Substitutions in a minibinder against a 2'-5' RNA ligase

The target is a 2'-5' RNA ligase from Eubacteriales, and the binder has 77 residues.

Target sequence: MRYVIVCVVKGEAGDFNNNLRKDILKRFNAKSSKLPAHFTIKAPFEYDGSIIDLENNLEEFCKREKGQSFRLSRCDHFDNRVIYMEVDMSKEGKMLHDRLIEEIDKSSYINFTKTDGKDKVFHVTLSSKKLSPIYEEVWNYVNQYEFDFKCKFDNITIYKWEENTWKTYREFLLSL

Starting design: MLLDLEKVLEYIDEADIIENFDFMLDQPLTDKEMVEQYVSDNGLLSKKEKKYIEDYGIDKEDFGYSVLYLYYNVFDN

A model of the two together, with the target as the first chain:
């Protein structure tokens, strides 16, 4: 079984990202993630056993922690392979994330990669699938948009890969 | 080193591979790092893929690069 752990970007900011990714698909034939607008907390992992220990830990974590803020106000890129909305994470949001990573690490079957740690570059992707050949066109297109969204790191959402798509497995809400 | 790609295709699921490498391409990872993450212990290998590797004495790195080749050059993604 394959799982991924994300924060879903909700509201106006999420709608903007979701709609822009659909527009990029129509204009450039560039497919995007099957997840809704998000930033990644833990990259996909395979485990065939029960994840109830992880679920209980996240439930307890959300009882004692509060949602924190981040801002989406500009696009950025990783080389010519990824275009994303840059996450300006609050100091409190960074600390929340770093404590969350420690909680997830308690599950021995979860292997942390280079990009899953405290040095993570938070990002909400706009385009990454076969982007390199069309990078300049897509980059110039997305940079015509101006936006400034005040967002909340208010959920920890587990998706499960089933039937060739990501399905919501469980959402854990942080109180604001 | 590429394996026999027609043989590799018998043991992989195209949709699963596309999603795994699409997600890794969304990260600041090199091709080498993506292969390493795919084939590592507790990585992204399926049961069928693990069994193929074990039963035929396949080098994990060769398998991973063969799958990455299919992802870049063969799969419609």
């Amino acid at each position: 079984m394959r799982y991924v752990i994300v924060c879903v970007v909700k509201g106006e900011a999420g709608d903007f990202n979701n709609n822009l990714r659909k527009d990029i698909l129509k204009r450039f034939n560039a497919k995007s993630s099957k997840l809704p607008a998000h930033f990644t907390i833990k990259a996909p992992f395979e485990y065939d056993g029960s994840i109830i220990d992880l679920e209980n830990n996240l439930e307890e974590f959300c009882k004692r922690e509060k949602g924190q803020s981040f801002r989406l106000s500009r696009c950025d890129h990783f080389d010519n392979r990824v275009i994303y909305m840059e996450v300006d994470m609050s100091k409190e949001g960074k600390m929340l994330h770093d404590r969350l990573i420690e909680e997830i690490d308690k599950s021995s079957y979860i292997n942390f990669t280079k990009t899953d740690g405290k040095d993570k570059v938070f990002h909400v992707t706009l385009s990454s699938k076969k982007l390199s050949p069309i990078y300049e066109e897509v980059w110039n297109y997305v940079n015509q948009y101006e936006f400034d969204f005040k967002c909340k790191f208010d959920n920890i959402t587990i998706y499960k890969w089933e039937e060739n798509t990501w399905k919501t497995y469980r959402e854990f809400l942080l109180s604001l | 080193m590429l394996l026999d790609l027609e043989k590799v295709l018998e043991y992989i699921d195209e949709a699963d591979i596309i999603e795994n490498f699409d997600f890794m391409l969304d990260q600041p990872l090199t091709d080498k790092e993506m292969v390493e993450q795919y084939v590592s212990d507790n990585g992204l290998l399926s049961k069928k893929e693990k069994k193929y590797i074990e039963d035929y004495g396949i080098d994990k790195e060769d398998f991973g690069y063969s799958v990455l080749y299919l992802y870049y050059n063969v799969f419609d993604n």

The binder lays its second helix across the target's strands and loops. D16, E19 and N20 meet target R2, W161 and W166, while D22 pairs with target K129. F23 rests on target V4, T40, A43 and P44, and D26 hydrogen-bonds to target H123, T125 and S128. The following loop and third helix reach target F78, R81 and T113 to T115.

All structures and binding effects here are computed by a prediction model, not measured in a laboratory. Each mutant is made from the working design, the best so far, and replaces it only where stated. Residues belong to the binder unless marked as the target's.

Problem 1. Loop residue D41 only grazes target N111. Does D41P loosen the predicted hold on the target? Solution. No, the hold is about the same. Proline grazes the same residue, suggesting that the aspartate contributes little.

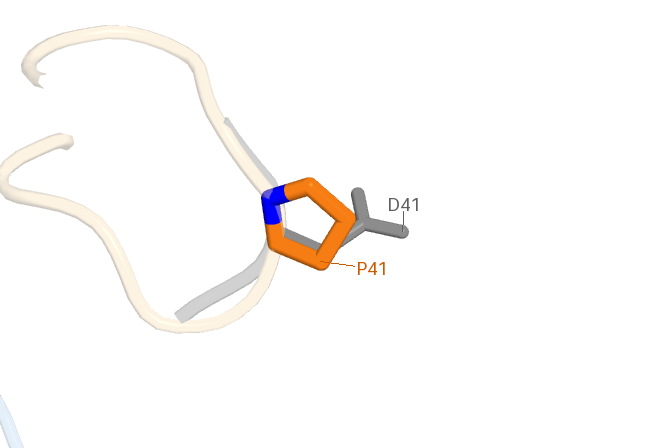
D41P is shown with the old side chain gray and the new one orange; target residues, blue in other close-ups, are too distant to appear. These views use one predicted model apiece and draw its polar contacts as dashes; a bond that most other predictions lack is treated as absent in the text.

Problem 2. Loop residue P28 rests against target F78 and T115. What is the expected outcome of P28G? Solution. Binding likely improves, and this becomes the working design. Glycine only brushes target F78, but L25 and Q27 now lie against target R81 and T115, respectively. A more flexible loop may let these neighbours settle, although L29 loses a backbone hydrogen bond.

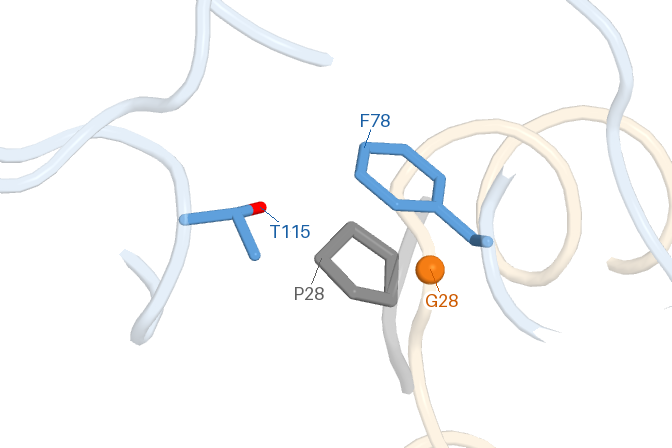
P28G is shown with target F78 and T115.

Problem 3. In the second helix, D22 forms a salt bridge with target K129, and Q27 contacts target T115. What verdict would you give D22N/Q27D? Solution. Very unfavourable: predicted binding falls sharply. Neutral N22 loses the bridge, D27 makes only glancing contacts, and the binder's tail releases target K130. Either substitution could be responsible.

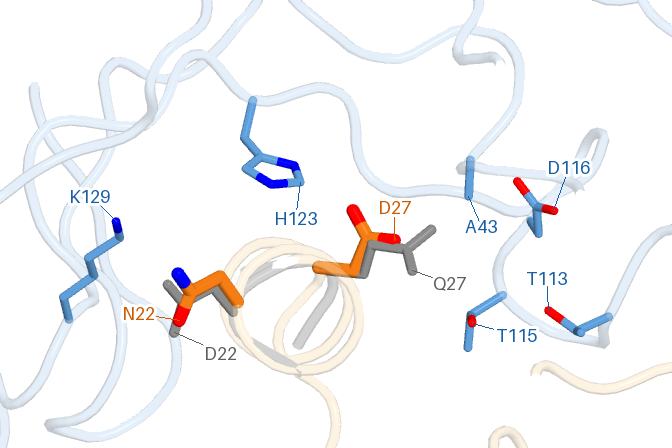
D22N/Q27D is shown with target residues including T115, H123 and K129.

Problem 4. F23 covers target V4, T40, A43 and P44, while D26 bonds to target H123, T125 and S128. Does F23S/D26T weaken the modelled grip? Solution. Yes, greatly, and the binder can no longer be placed reliably. Losing both an aromatic ring and a hydrogen-bonding carboxylate plausibly unseats the helix, though their shares cannot be separated.

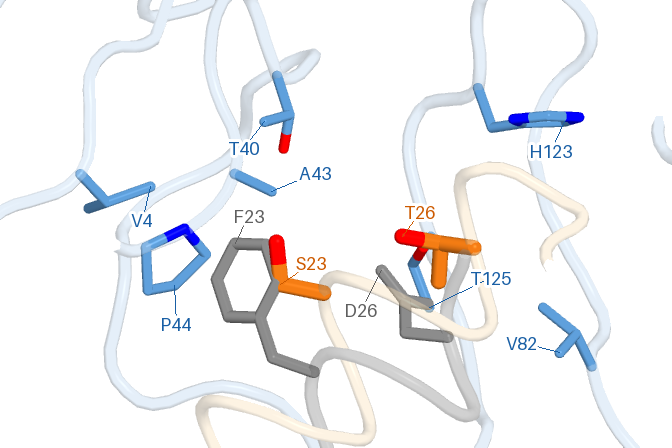
F23S/D26T is shown with target residues including V4, P44, H123 and T125.

Problem 5. Y72, in the fifth helix, hydrogen-bonds to target R81, and terminal N77 to target K130. How should Y72D/N77E compare with the working design? Solution. Predicted binding is comparable. D72 has no lasting contact, while E77 forms a salt bridge with target K31. The changes may cancel, or both positions may matter little.

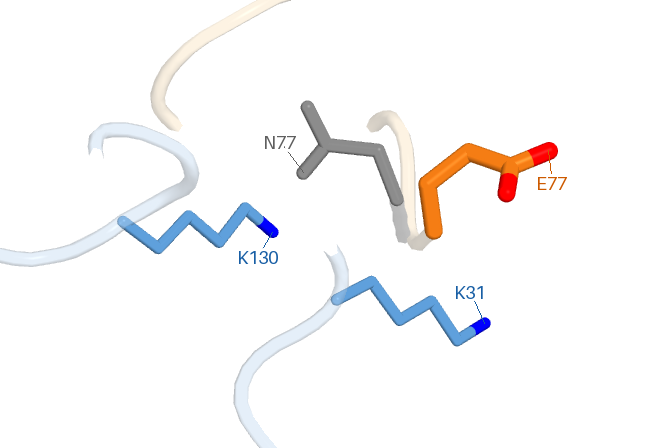
N77E is shown with target K31 and K130.

Problem 6. Y72F removes the hydroxyl from the tyrosine that bonds to target R81. What is your verdict? Solution. Neutral: computed binding is flat. F72 merely skims target R81 and K130, and N20 loses its bond to target R2. The tyrosine's hydrogen bond appears dispensable.

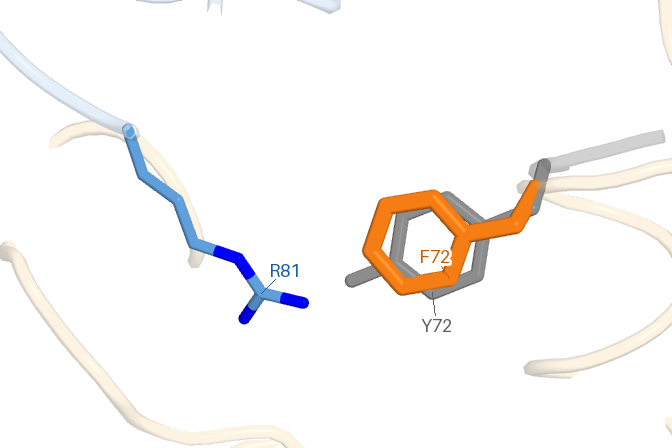
Y72F is shown with target R81.

Problem 7. L25, in the second helix, lies against target R81 and S128. Does L25I reduce the predicted hold? Solution. No, the hold becomes firmer, and the substitution is kept. I25 retains only the contact with target R81, but E19 gains a salt bridge to target K129, and N20 and Q27 add packing. The β-branched side chain may subtly reseat the helix.

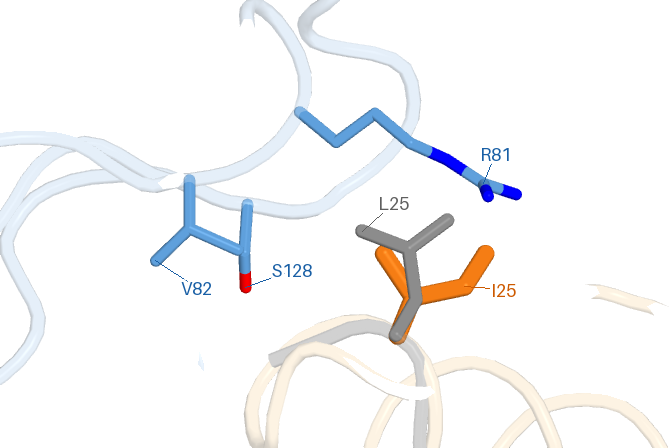
L25I is shown with target R81, V82 and S128.

Problem 8. D22 pairs with target K129, and E33, in the third helix, with target K114. Give the expected outcome of D22Y/E33Q. Solution. Binding is likely impaired. Y22 spreads over target S33, S128 and K129, while Q33 finds no steady partner. The added packing apparently cannot replace two salt bridges.

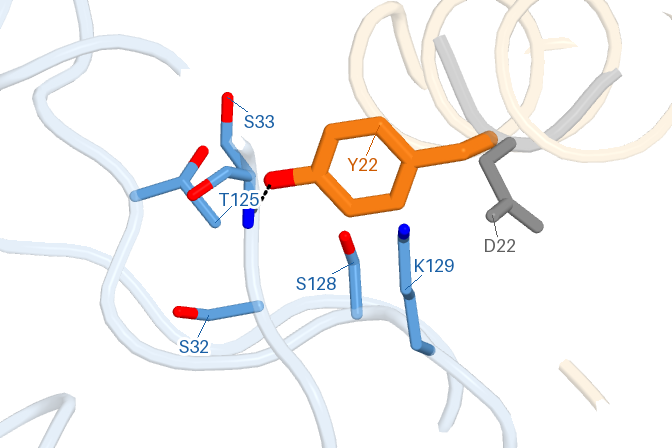
D22Y is shown with target residues including S33, S128 and K129.

Problem 9. D26 bonds to target H123, T125 and S128, and loop residue N42 brushes target S108, Y109 and N111. How would you judge D26Y/N42Y? Solution. Very unfavourable: modelled binding drops steeply. Y26 keeps the backbone bond to target H123 but loses the other two, while Y42 leans on target Y109 and N111. The lost hydrogen bonds are the likelier cause, though neither substitution is tested alone.

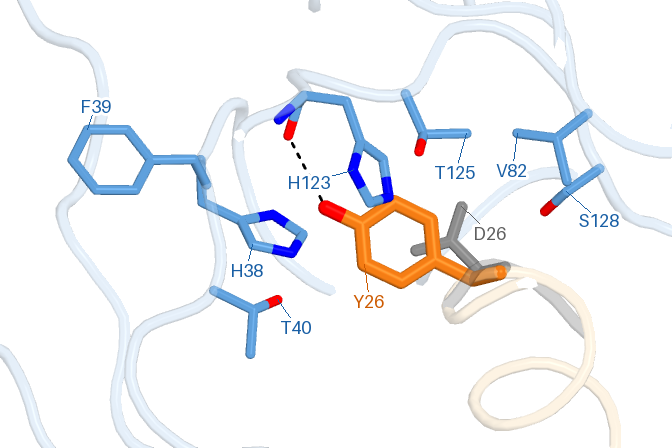
D26Y is shown with target residues including H123, T125 and S128.

Problem 10. Loop residue L45 scarcely reaches target E46. Does L45F loosen the predicted grip? Solution. No, it is essentially unaffected. The ring makes the same faint contact, so its extra bulk probably finds little to fill.

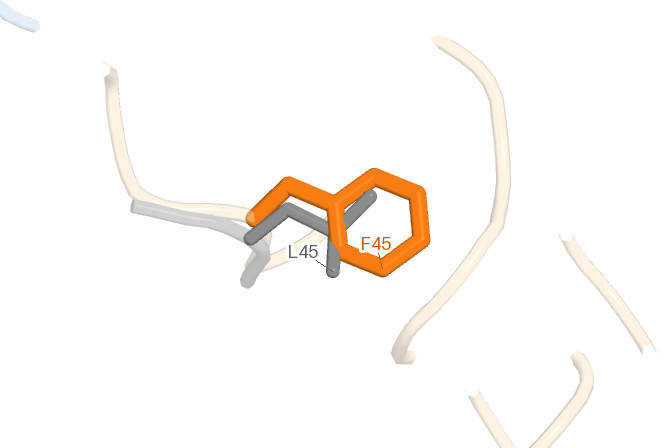
L45F is shown with no target residue near enough to draw.

Problem 11. F23 sits on target V4, T40, A43 and P44, and loop residue L44 also meets target P44. What outcome do you expect from F23V/L44N? Solution. Predicted binding is impaired. V23 reaches only target P44, N44 hardly touches it, and N20 releases target R2. Valine seems too small for this largely nonpolar patch, although L44N may contribute.

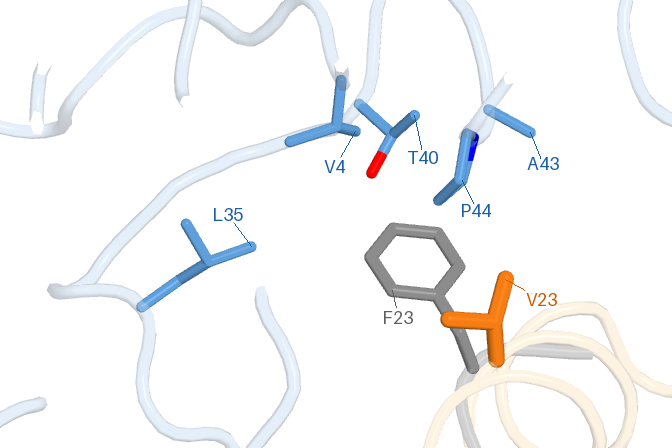
F23V is shown with target V4, L35, T40, A43 and P44.

Problem 12. In the second helix, D16 forms a salt bridge with target R2 and a hydrogen bond with target W161, while N20 bonds to target R2. What verdict does D16L/N20Q earn? Solution. Favourable: predicted binding rises, and both substitutions are carried forward. L16 nestles against target R2 and W161, Q20 keeps the hydrogen bond, and L44 shifts to form a backbone bond with target R2. Leucine may suit the tryptophan ring and the arginine's aliphatic stem, but the credit belongs to the pair.

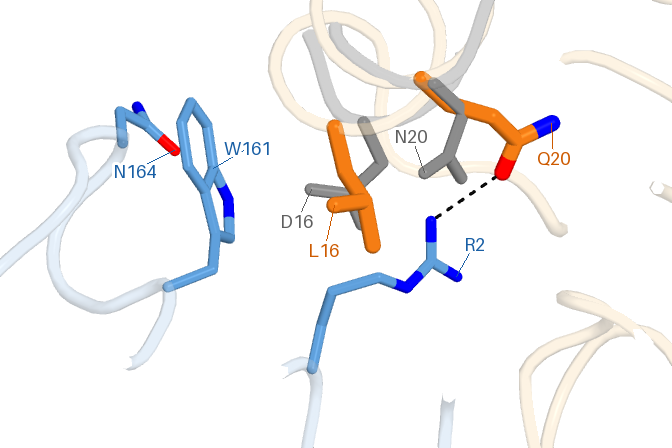
D16L/N20Q is shown with target R2, W161 and N164.

Problem 13. D26 bonds to target H123, T125 and S128, while L45 grazes target E46. Does D26K/L45K reduce the computed hold? Solution. Yes, severely, and no dependable bound arrangement emerges. A long, positive lysine probably cannot replace a short hydrogen-bond acceptor at position 26, though L45K is not ruled out.

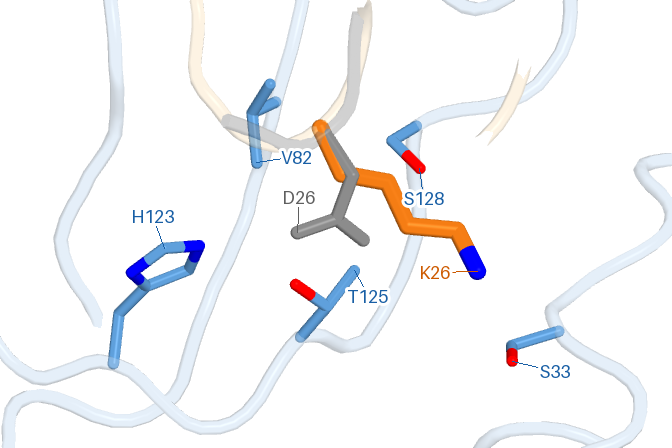
D26K is laid onto the earlier design's pose, beside target residues including H123, T125 and S128.

Problem 14. Q27 ends the second helix against target T115. Report the expected outcome of Q27P. Solution. Binding is likely much impaired. P27 still meets target T115, but F23 loses target T40 and A43, and D26 sits less closely against target S128. Proline lacks a backbone NH and may distort the turn that carries both residues.

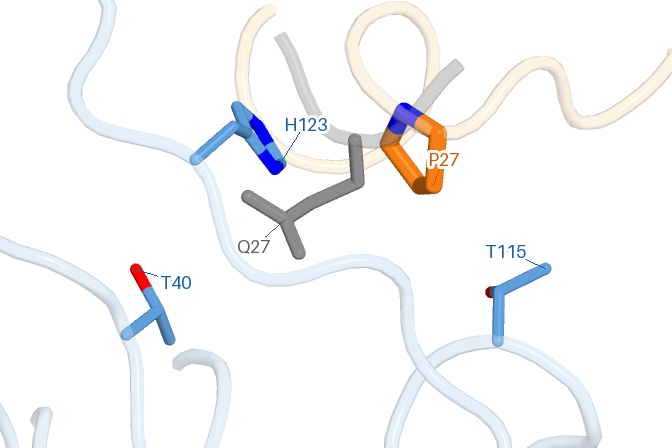
Q27P is shown with target T40, T115 and H123.

Problem 15. Loop residue T30 has no persistent target contact. What is your verdict on T30I? Solution. Very unfavourable: predicted binding plunges, and the binder's placement becomes uncertain. The contacts do not explain this. Threonine might cap the start of the third helix, which isoleucine cannot do.

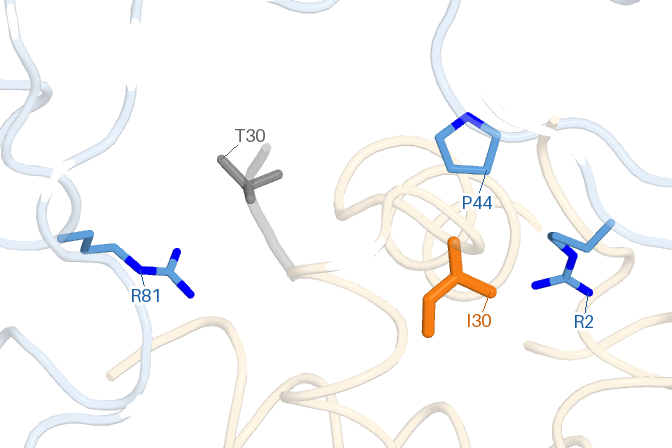
T30I is laid onto the earlier design's pose, with target R2, P44 and R81.

Problem 16. I18, in the second helix, lightly touches target K129. Does I18G weaken the modelled hold? Solution. Yes, the hold is reduced. G18 makes no steady contact, D26 loses packing against target S128, and N77 loses its bond to target K130. Glycine within a helix probably makes it less stable.

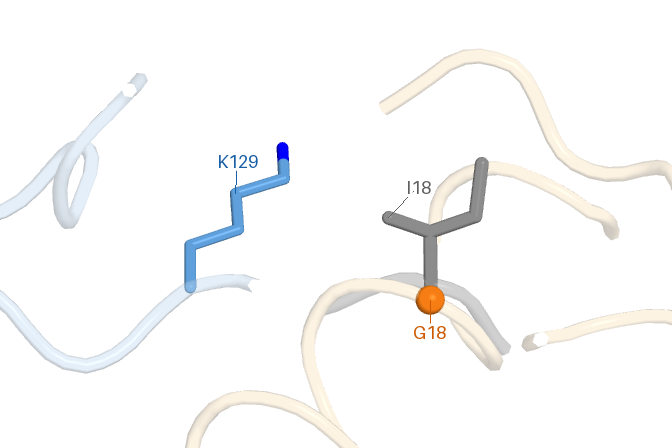
I18G is shown with target K129.

Problem 17. D26 bonds to target H123, T125 and S128, and L44 lies against target R2 and F45. What do you expect of D26L/L44Y? Solution. Predicted binding is far poorer. L26 contacts target V82 and T125 without hydrogen bonds, while Y44 keeps the backbone bond to target R2 and rests on target P44. Nonpolar packing at position 26 seems a poor exchange for polar bonds, although Y44 may share the blame.

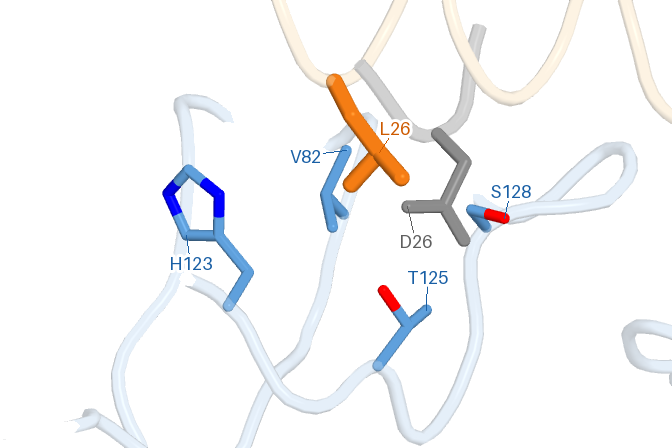
D26L is shown with target V82, H123, T125 and S128.

Problem 18. Q20 hydrogen-bonds to target R2, and I25 leans on target R81. How would you judge Q20N/I25D? Solution. Unfavourable: computed binding goes down. N20 keeps the hydrogen bond, and D25 gains a salt bridge with target R81. That bridge may not repay the lost packing and aspartate's low helix propensity, or shortening Q20 may carry its own cost.

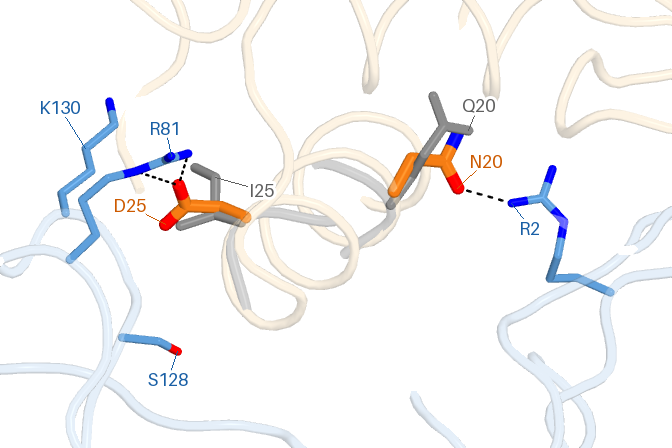
Q20N/I25D is shown with target R2, R81, S128 and K130.

The best design overall is mutant 12, which carries D16L/N20Q/L25I/P28G. It is predicted to bind far better than the start, with a confidently modelled interface.

Final design: MLLDLEKVLEYIDEALIIEQFDFMIDQGLTDKEMVEQYVSDNGLLSKKEKKYIEDYGIDKEDFGYSVLYLYYNVFDN

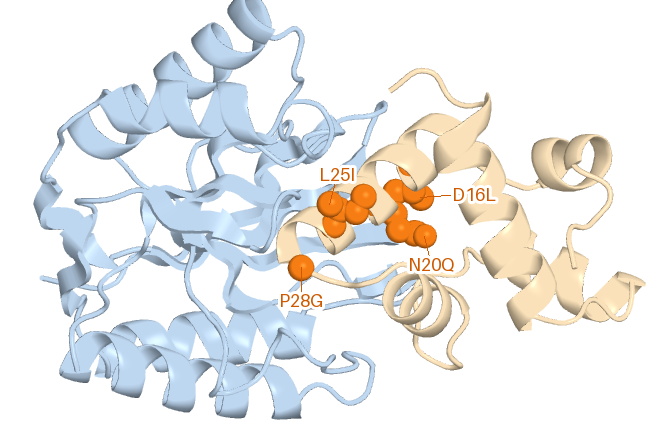
The final complex is shown with the target pale blue, the binder pale orange and the side chains that differ from the start as orange spheres.

The predictions favour an interface carried by the second helix. Position 23 appears to need a large hydrophobic side chain spanning target V4, T40, A43 and P44, and position 26 an aspartate bonding to target H123, T125 and S128. Every mutant replacing either fares worse, though each also carries another substitution. The same caution applies to keeping D22 opposite target K129.

Around this core, the predictions favour L16 together with Q20 near target R2 and W161, isoleucine at 25 against target R81, and glycine at loop position 28. They disfavour glycine at 18, proline at 27 and isoleucine at 30, so a residue with little target contact can still matter. D41P, L45F and the changes tried at 72 and 77 are tolerated but bring no predicted gain.